# Editing a nanobody against a MarR family protein

The target is a MarR family protein from Planctomycetota: MPKKLPQKRRPPVGTAVATPASKKKAGVASPADSLASRPPSWTFLTNHAHAIILLSQEPSIILREVAVRIGITERAVQRIIAELEEAGYIEKHKVGRQNHYRILASQPLRHPIENHRTIGDLLDLIRRGR

The starting binder is a 122-residue nanobody: QVQLQESGGGLVQAGGSLRLSCAASGNISRISLTGWYRQAPGKEREFVAGINTRGTTDYADSVKGRFTISRDNAKNTVYLQMNSLKPEDTAVYYCAVFVRSSSNPYTIKRYWGQGTQVTVSS

Computed backbone of the complex, before any changes:
Amino acid sequence: MPKKLPQKRRPPVGTAVATPASKKKAGVASPADSLASRPPSWTFLTNHAHAIILLSQEPSIILREVAVRIGITERAVQRIIAELEEAGYIEKHKVGRQNHYRILASQPLRHPIENHRTIGDLLDLIRRGR
Amino acid sequence: QVQLQESGGGLVQAGGSLRLSCAASGNISRISLTGWYRQAPGKEREFVAGINTRGTTDYADSVKGRFTISRDNAKNTVYLQMNSLKPEDTAVYYCAVFVRSSSNPYTIKRYWGQGTQVTVSS
């Protein structure tokens, strides 16, 4: 005869129990597709750096394409763009019906290790030897 | 917390020159970048030129070779020398500073001046 489990006590508290429920698309790529498209386990540059590099090269790129190119969600890209705007690295304006991003190239980098250099210096490094 | 005073605007004929000044006062030690922006009637405000505290400059393509941004650290003043002016340079010119927040040094606030009118007659 199955024994009933000890009943948990729930105090009448207004604290909500967080439910981590998000539906994920189950996608299984073929082994060949996975090898050809698999991102590295780490990179020297952050997703913020990857985003601003893409904006520098393609000022009217749509954020969905930025997400595909980096390999992250569009929501994560939107957060990164907001953070870059708040930190004074980019400005958005309209060109026709499209958003256009300007890099404020003379802004210093943030970390004390590199803040003697600018975001423009970083972008120039990536551009060199095209 | 930062006050900006622009000056040097006015009326000038095409081909002429003007020098704009932006004097900063108040809590200026956290300024990371000073810039000039302009807004023509019926258009959005656009970037013109910027300079950081180490003297590194950046320019909009439409003004490269004609405009020069510079700074005088002793006076806490940034200048925009505008040469070879064209009617399409007619706008209100705004000084802006980007200031690191004292409570969060990774957040930047932008402060604007009141603007100075530049009119280039053909």

The site runs from the target's helical Glu86 and Ala87, through strands bearing Glu91 and Arg102, to a loop spanning Leu104 to Arg110, with His116 and Thr118 farther along. The nanobody meets it with all three CDR loops and framework residues Tyr37 and Phe47. Numbering is sequential along each chain, not an antibody scheme.

None of these binders has been made or tested; all structures and binding effects are predictions. Each design is compared with the reference, the best design so far.

## 1. R110S

The predicted outcome of R110S for engagement of the target is a large loss. The binder's Arg110, in CDR3, forms a salt bridge with target Glu91. Serine is short and uncharged, and the variant finds no reliable placement, which suggests that the charge pair helps anchor the complex.

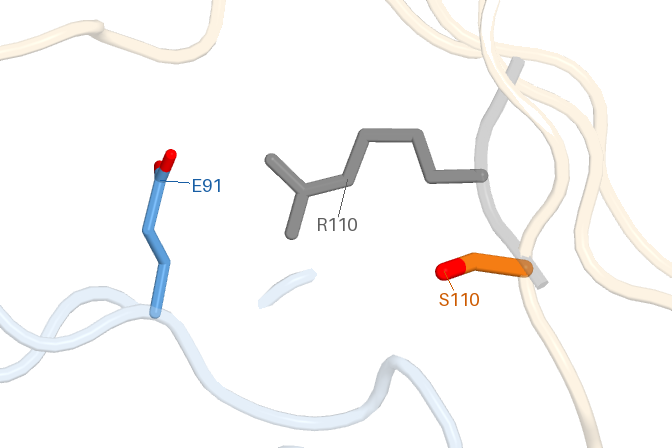
R110S beside target Glu91, with the old side chain gray, the new one orange and the target blue. In every panel, a dashed line is a polar contact in that particular model; the text counts only contacts that most of the models share.

## 2. L33D

For the L33D variant, modelled binding deteriorates sharply. Leu33 in CDR1 rests against target Leu104, Ser106 and Gln107, whereas aspartate leaves the binding mode uncertain. Pressing a carboxylate into a partly nonpolar patch probably costs hydration, with no positive partner to compensate.

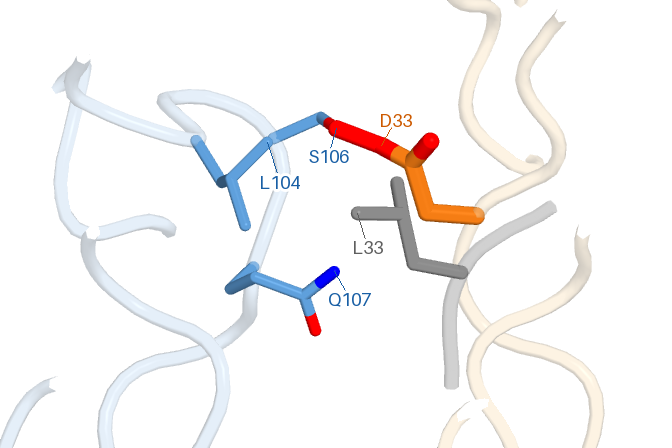
L33D with target Leu104, Ser106 and Gln107.

## 3. S32D

S32D seems to diminish predicted affinity greatly. Ser32 in CDR1 hydrogen-bonds to target Gln107, and no dependable arrangement emerges with aspartate. A small hydroxyl that can both donate and accept hydrogen bonds may fit where a larger, charged acceptor cannot.

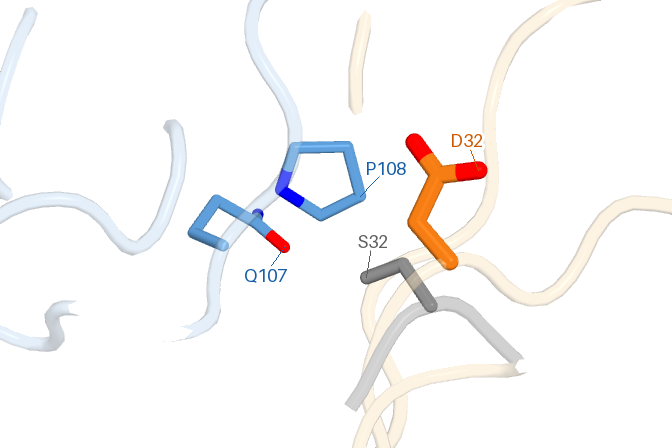
S32D with target Gln107 and Pro108.

## 4. T107K

The computed outcome of T107K is improved engagement, and this design becomes the reference. Thr107 in CDR3 only grazes target Glu86, while the longer lysine lies against it. A positive side chain plausibly suits that acidic neighbor, although no salt bridge appears here. Elsewhere, binder Asp58 gains contact with target Ala105 and a backbone hydrogen bond to Ser106.

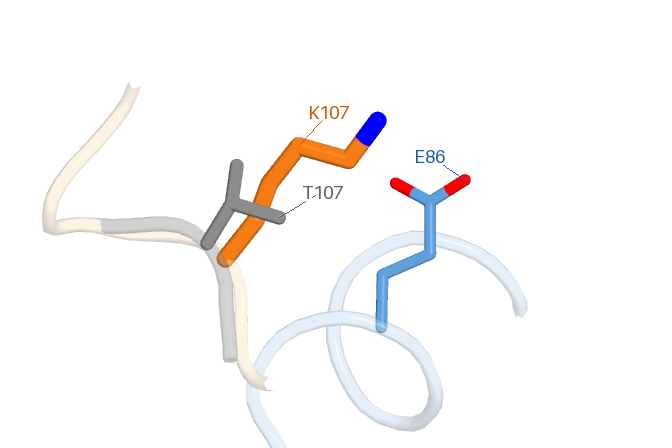
T107K with target Glu86.

## 5. D58N

For the D58N variant, binding is expected to deteriorate severely. Asp58 in CDR2 sits against target Ala105 and makes a backbone hydrogen bond to Ser106; with asparagine, the nanobody cannot be placed reliably. The two side chains have nearly the same shape, so the carboxylate's charge or hydrogen-bonding pattern probably matters.

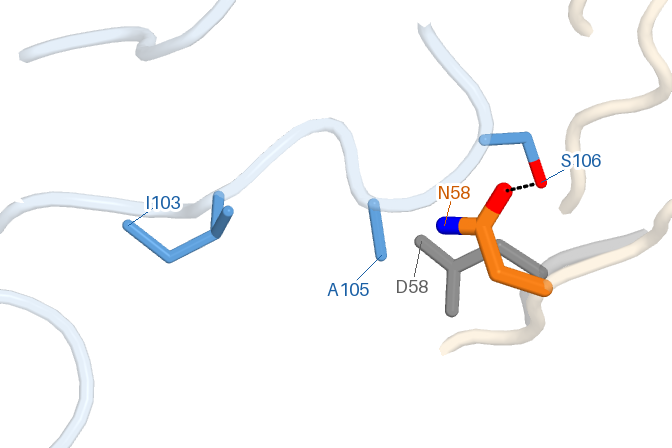
D58N with target Ile103, Ala105 and Ser106.

## 6. R30G

R30G seems to leave predicted affinity about intact, and the reference stays. Neither arginine nor glycine at this CDR1 position keeps a lasting contact with the target, which is consistent with a dispensable side chain.

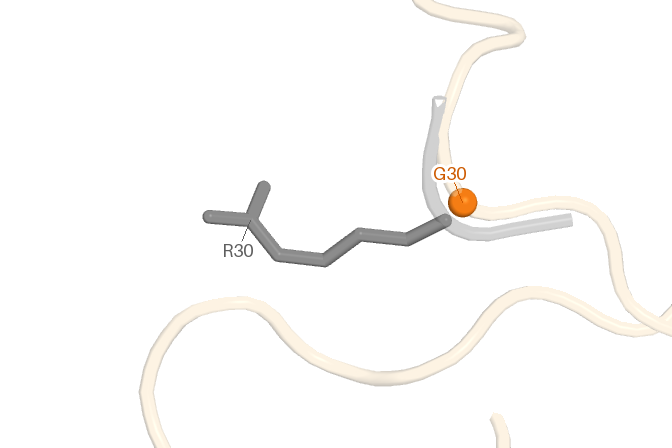
R30G, with no target residue close enough to be drawn.

## 7. T57A

The modelled outcome of T57A is an improvement in binding, so the edit joins T107K in the reference. Thr57 in CDR2 makes a backbone hydrogen bond to target Ser106, while alanine only brushes that residue. The contacts do not explain the gain.

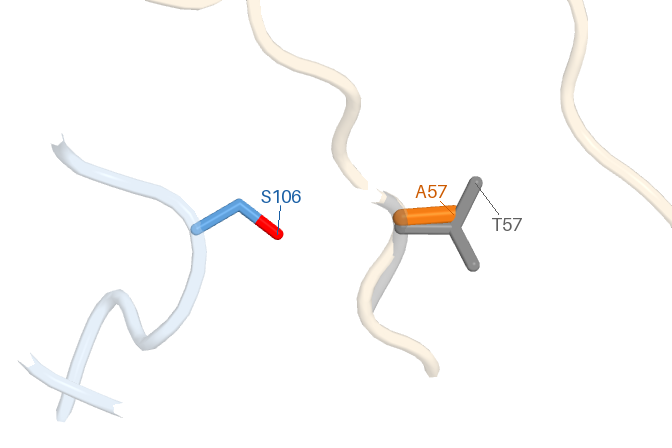
T57A with target Ser106.

## 8. R54I

For the R54I variant, predicted binding deteriorates. Arg54 in CDR2 leans on target His116, but isoleucine holds no stable contact, and binder Thr56 also loses its packing against target Thr118. The shorter, branched side chain may lack the reach for this part of the site.

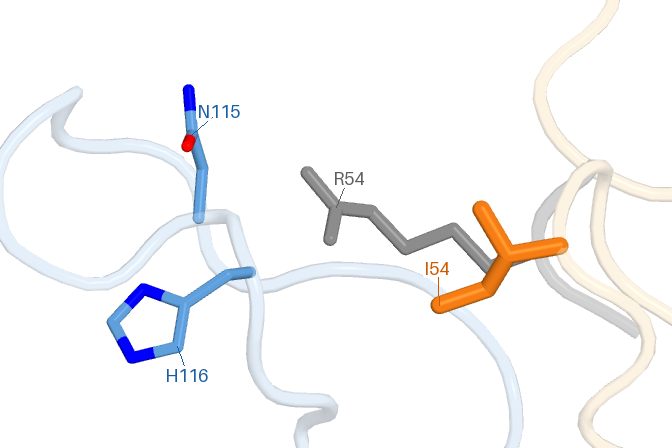
R54I with target Asn115 and His116.

## 9. S32D

S32D, now alongside T107K and T57A, again seems to diminish computed affinity greatly. This time the contacts can be read: the hydrogen bond to target Gln107 is gone, and aspartate merely skims Gln107 and Pro108. Packing is also lost between binder Thr56 and target Thr118, and between binder Arg110 and target Glu91. Two backgrounds now argue against aspartate here.

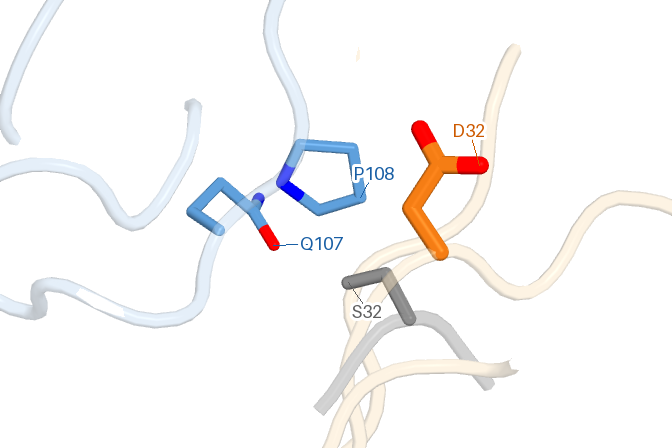
S32D beside target Gln107 and Pro108.

## 10. L33Q, N52H and I108H

The predicted outcome of combining L33Q, N52H and I108H is a large loss of engagement. In the reference, binder Leu33 contacts target Ser106 and Gln107, and Asn52 in CDR2 hydrogen-bonds to the Ser106 backbone. Ile108 in CDR3 pairs backbone to backbone with target Glu86 and covers Ala87 and Gly88.

The variant has no trustworthy docked position. Making two nonpolar contacts polar while enlarging a hydrogen-bonding residue could spoil the fit, but no single edit can be blamed.

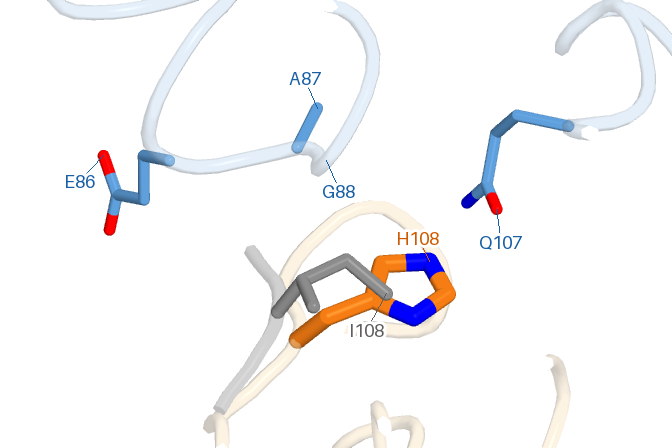
I108H with target Glu86, Ala87, Gly88 and Gln107.

## 11. A57S, D58T and F98W

For the variant with A57S, D58T and F98W, modelled binding deteriorates sharply. Binder Ser57 brushes target Ser106 as alanine does, and Trp98 in CDR3 keeps phenylalanine's contact with target Leu104. Binder Asp58 shows a salt bridge to target Arg102 in this comparison; threonine loses it and only grazes Ala105 and Ser106.

The binder's Leu33 gains contact with target Leu104 and its Lys107 forms a salt bridge with Glu86, but its Phe47, Ile108 and Arg110 each lose some packing. Design 5 makes D58T a suspect, though it is not isolated.

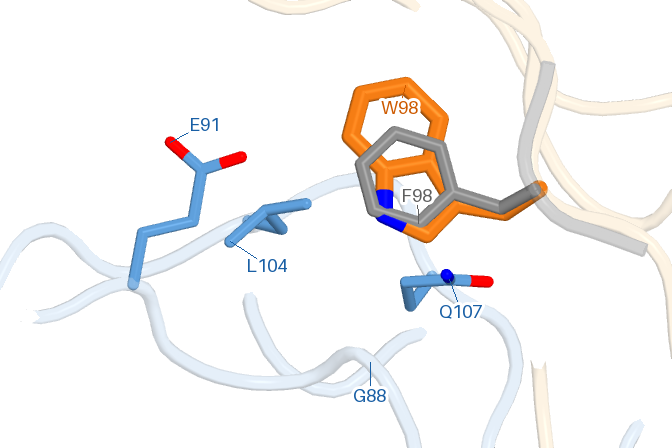
F98W with target Gly88, Glu91, Leu104 and Gln107.

## 12. F98T

F98T seems to diminish predicted affinity. Threonine trades the ring's contact with target Leu104 for a hydrogen bond to target Gln107. Binder Leu33 picks up Leu104 as binder Phe47 lets go of it. The new polar bond apparently does not repay the lost nonpolar packing.

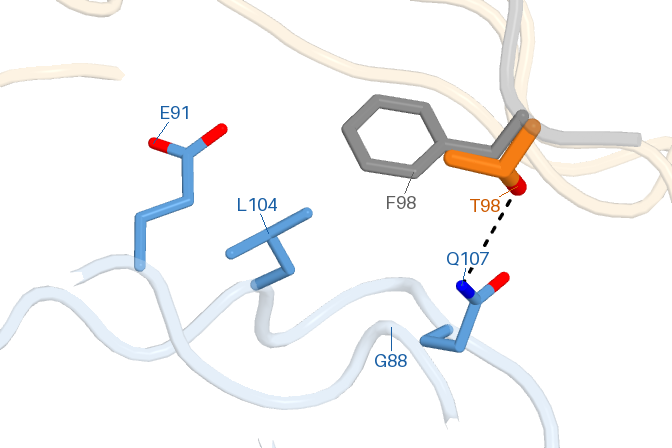
F98T with target Gly88, Glu91, Leu104 and Gln107.

## 13. Y106E

The computed outcome of Y106E is essentially no change in engagement, and the edit is not kept. Tyr106 in CDR3 lies against the target's Arg110, and glutamate forms a salt bridge with it instead. Arginine pairs well with both aromatic rings and carboxylates, and here the exchange looks roughly even.

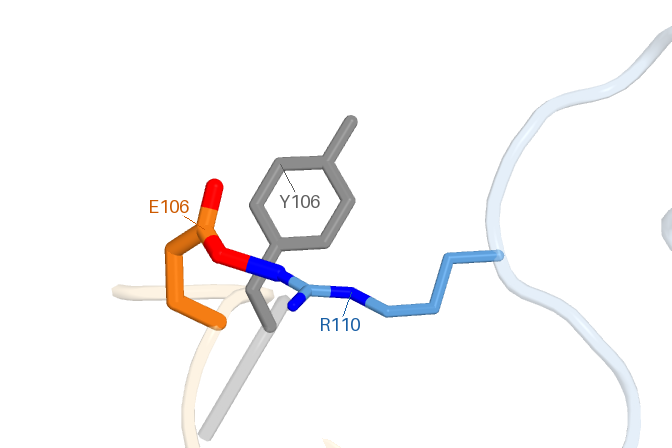
Y106E with target Arg110.

## 14. F98V

For the F98V variant, binding is predicted to deteriorate greatly. Valine gives up target Leu104 and scarcely reaches Gln107. Binder Leu33 gains Leu104 and binder Arg54 bonds to the target's His116 backbone, while binder Phe47 and Thr56 lose packing on Leu104 and Thr118, respectively. Valine may fare worse than the similarly sized threonine because it removes the ring without supplying a hydrogen bond.

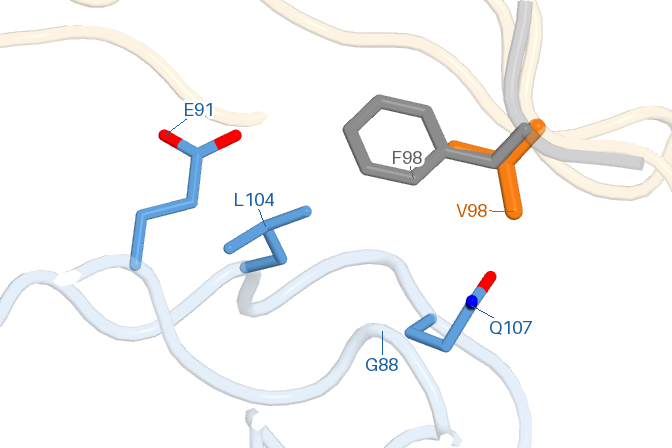
F98V with target Gly88, Glu91, Leu104 and Gln107.

## 15. R110K

R110K seems to enhance modelled affinity and is carried into the reference. Lysine retains the salt bridge to target Glu91 without arginine's additional packing against it. Read with design 1, this suggests that the position needs a positive charge with enough reach. The contacts do not show why lysine does better.

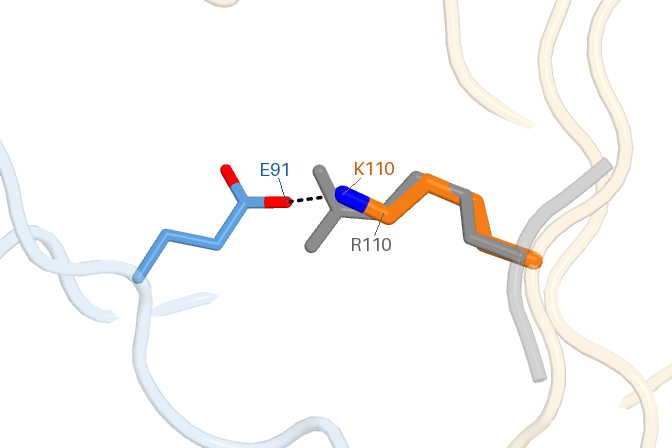
R110K with target Glu91.

## 16. D58Q

The expected outcome of D58Q for binding is a loss. Glutamine hydrogen-bonds to the backbone of target Ile103 and Ala105 and lies against Leu104 and Ala105, but aspartate's backbone bond to Ser106 disappears. The new contacts may only partly offset losing that bond and the negative charge.

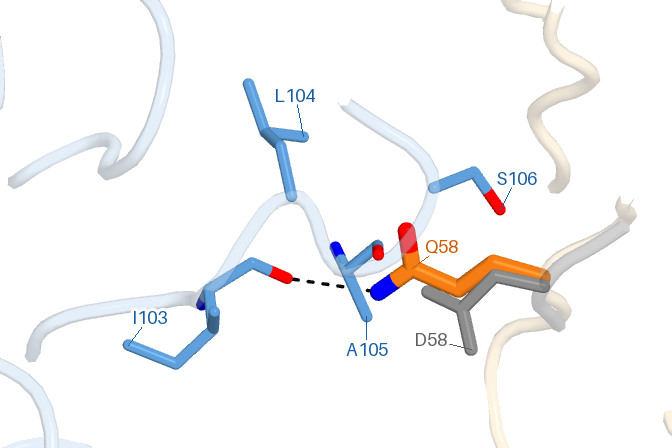
D58Q with target Ile103, Leu104 and Ala105.

## 17. T53S, T56V and F98H

With T53S, T56V and F98H together, predicted binding persists about unchanged, so the reference stands. In CDR2, position 53 has no lasting target contact either way, while Val56 keeps the backbone bond to target Ser106 but loses Thr118.

Binder His98 leaves target Leu104, settles against Gly88 and hydrogen-bonds to Gln107. Binder Leu33 and Asn52 gain packing on target Leu104 and Pro108, respectively. Gains and losses may cancel, or each edit may be nearly neutral.

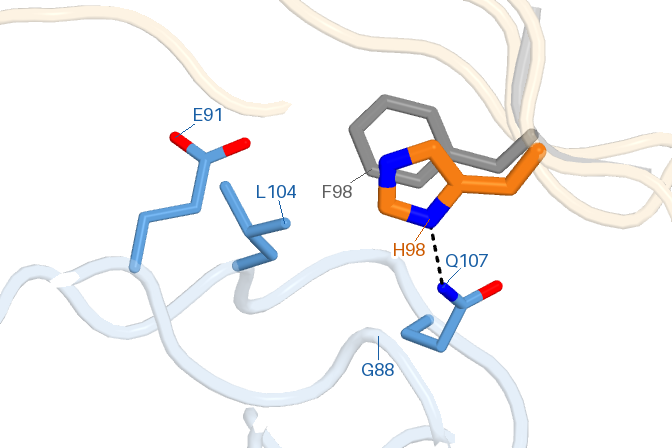
F98H with target Gly88, Glu91, Leu104 and Gln107.

## 18. R30G, F98H and N104S

R30G, F98H and N104S together seem to enhance predicted affinity, and all three are kept. Binder positions 30 and 104, the latter in CDR3, hold no persistent target contact before or after. His98 again exchanges target Leu104 for Gly88 and Gln107, with the same gains at binder Leu33 and Asn52. Binder Arg100 adds a hydrogen bond to target Tyr89, while binder Ile108 loses Gly88.

Histidine offers both a ring and a polar bond, which may suit this spot. Still, it is never tried alone and design 17 is neutral, so the credit belongs to the combination.

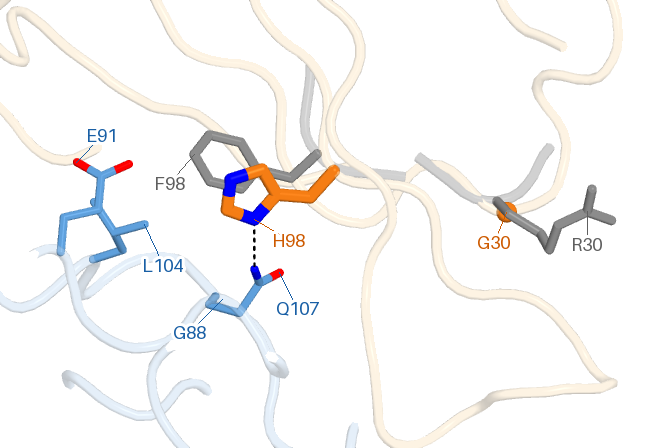
F98H and R30G with target Gly88, Glu91, Leu104 and Gln107.

## The final design

Design 18 is the best overall, carrying R30G, T57A, F98H, N104S, T107K and R110K. It is predicted to bind far better than the start, with a confidently modelled interface.

Its sequence is: QVQLQESGGGLVQAGGSLRLSCAASGNISGISLTGWYRQAPGKEREFVAGINTRGTADYADSVKGRFTISRDNAKNTVYLQMNSLKPEDTAVYYCAVHVRSSSSPYKIKKYWGQGTQVTVSS

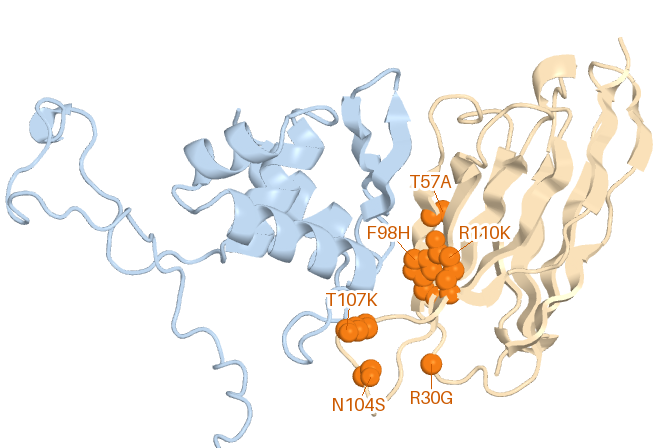
The final complex, with the target pale blue, the binder pale orange and side chains that differ from the start as orange spheres.

## What this target wants from a binder

The predictions favor positive side chains opposite the target's acids: binder Lys110 for Glu91, and binder Lys107 beside Glu86. The binder's Tyr37 also hydrogen-bonds to Glu91, and its Ile108 holds the Glu86 backbone.

Along the target's Leu104 to Pro108 stretch, they favor close packing mixed with hydrogen bonds. On the binder, that means a small hydroxyl at 32, leucine at 33, alanine over threonine at 57 and aspartate at 58, supported by Phe47, Asn52 and the Thr56 backbone. Position 98 does best with a modest ring, either phenylalanine or, in the final combination, histidine. Arginine is preferred to isoleucine at 54, while 30 tolerates glycine and 106 accepts tyrosine or glutamate.

The predictions disfavor aspartate at binder positions 32 and 33, a short neutral residue at 110, small branched residues at 98, and neutral replacements for Asp58, even one that adds hydrogen bonds.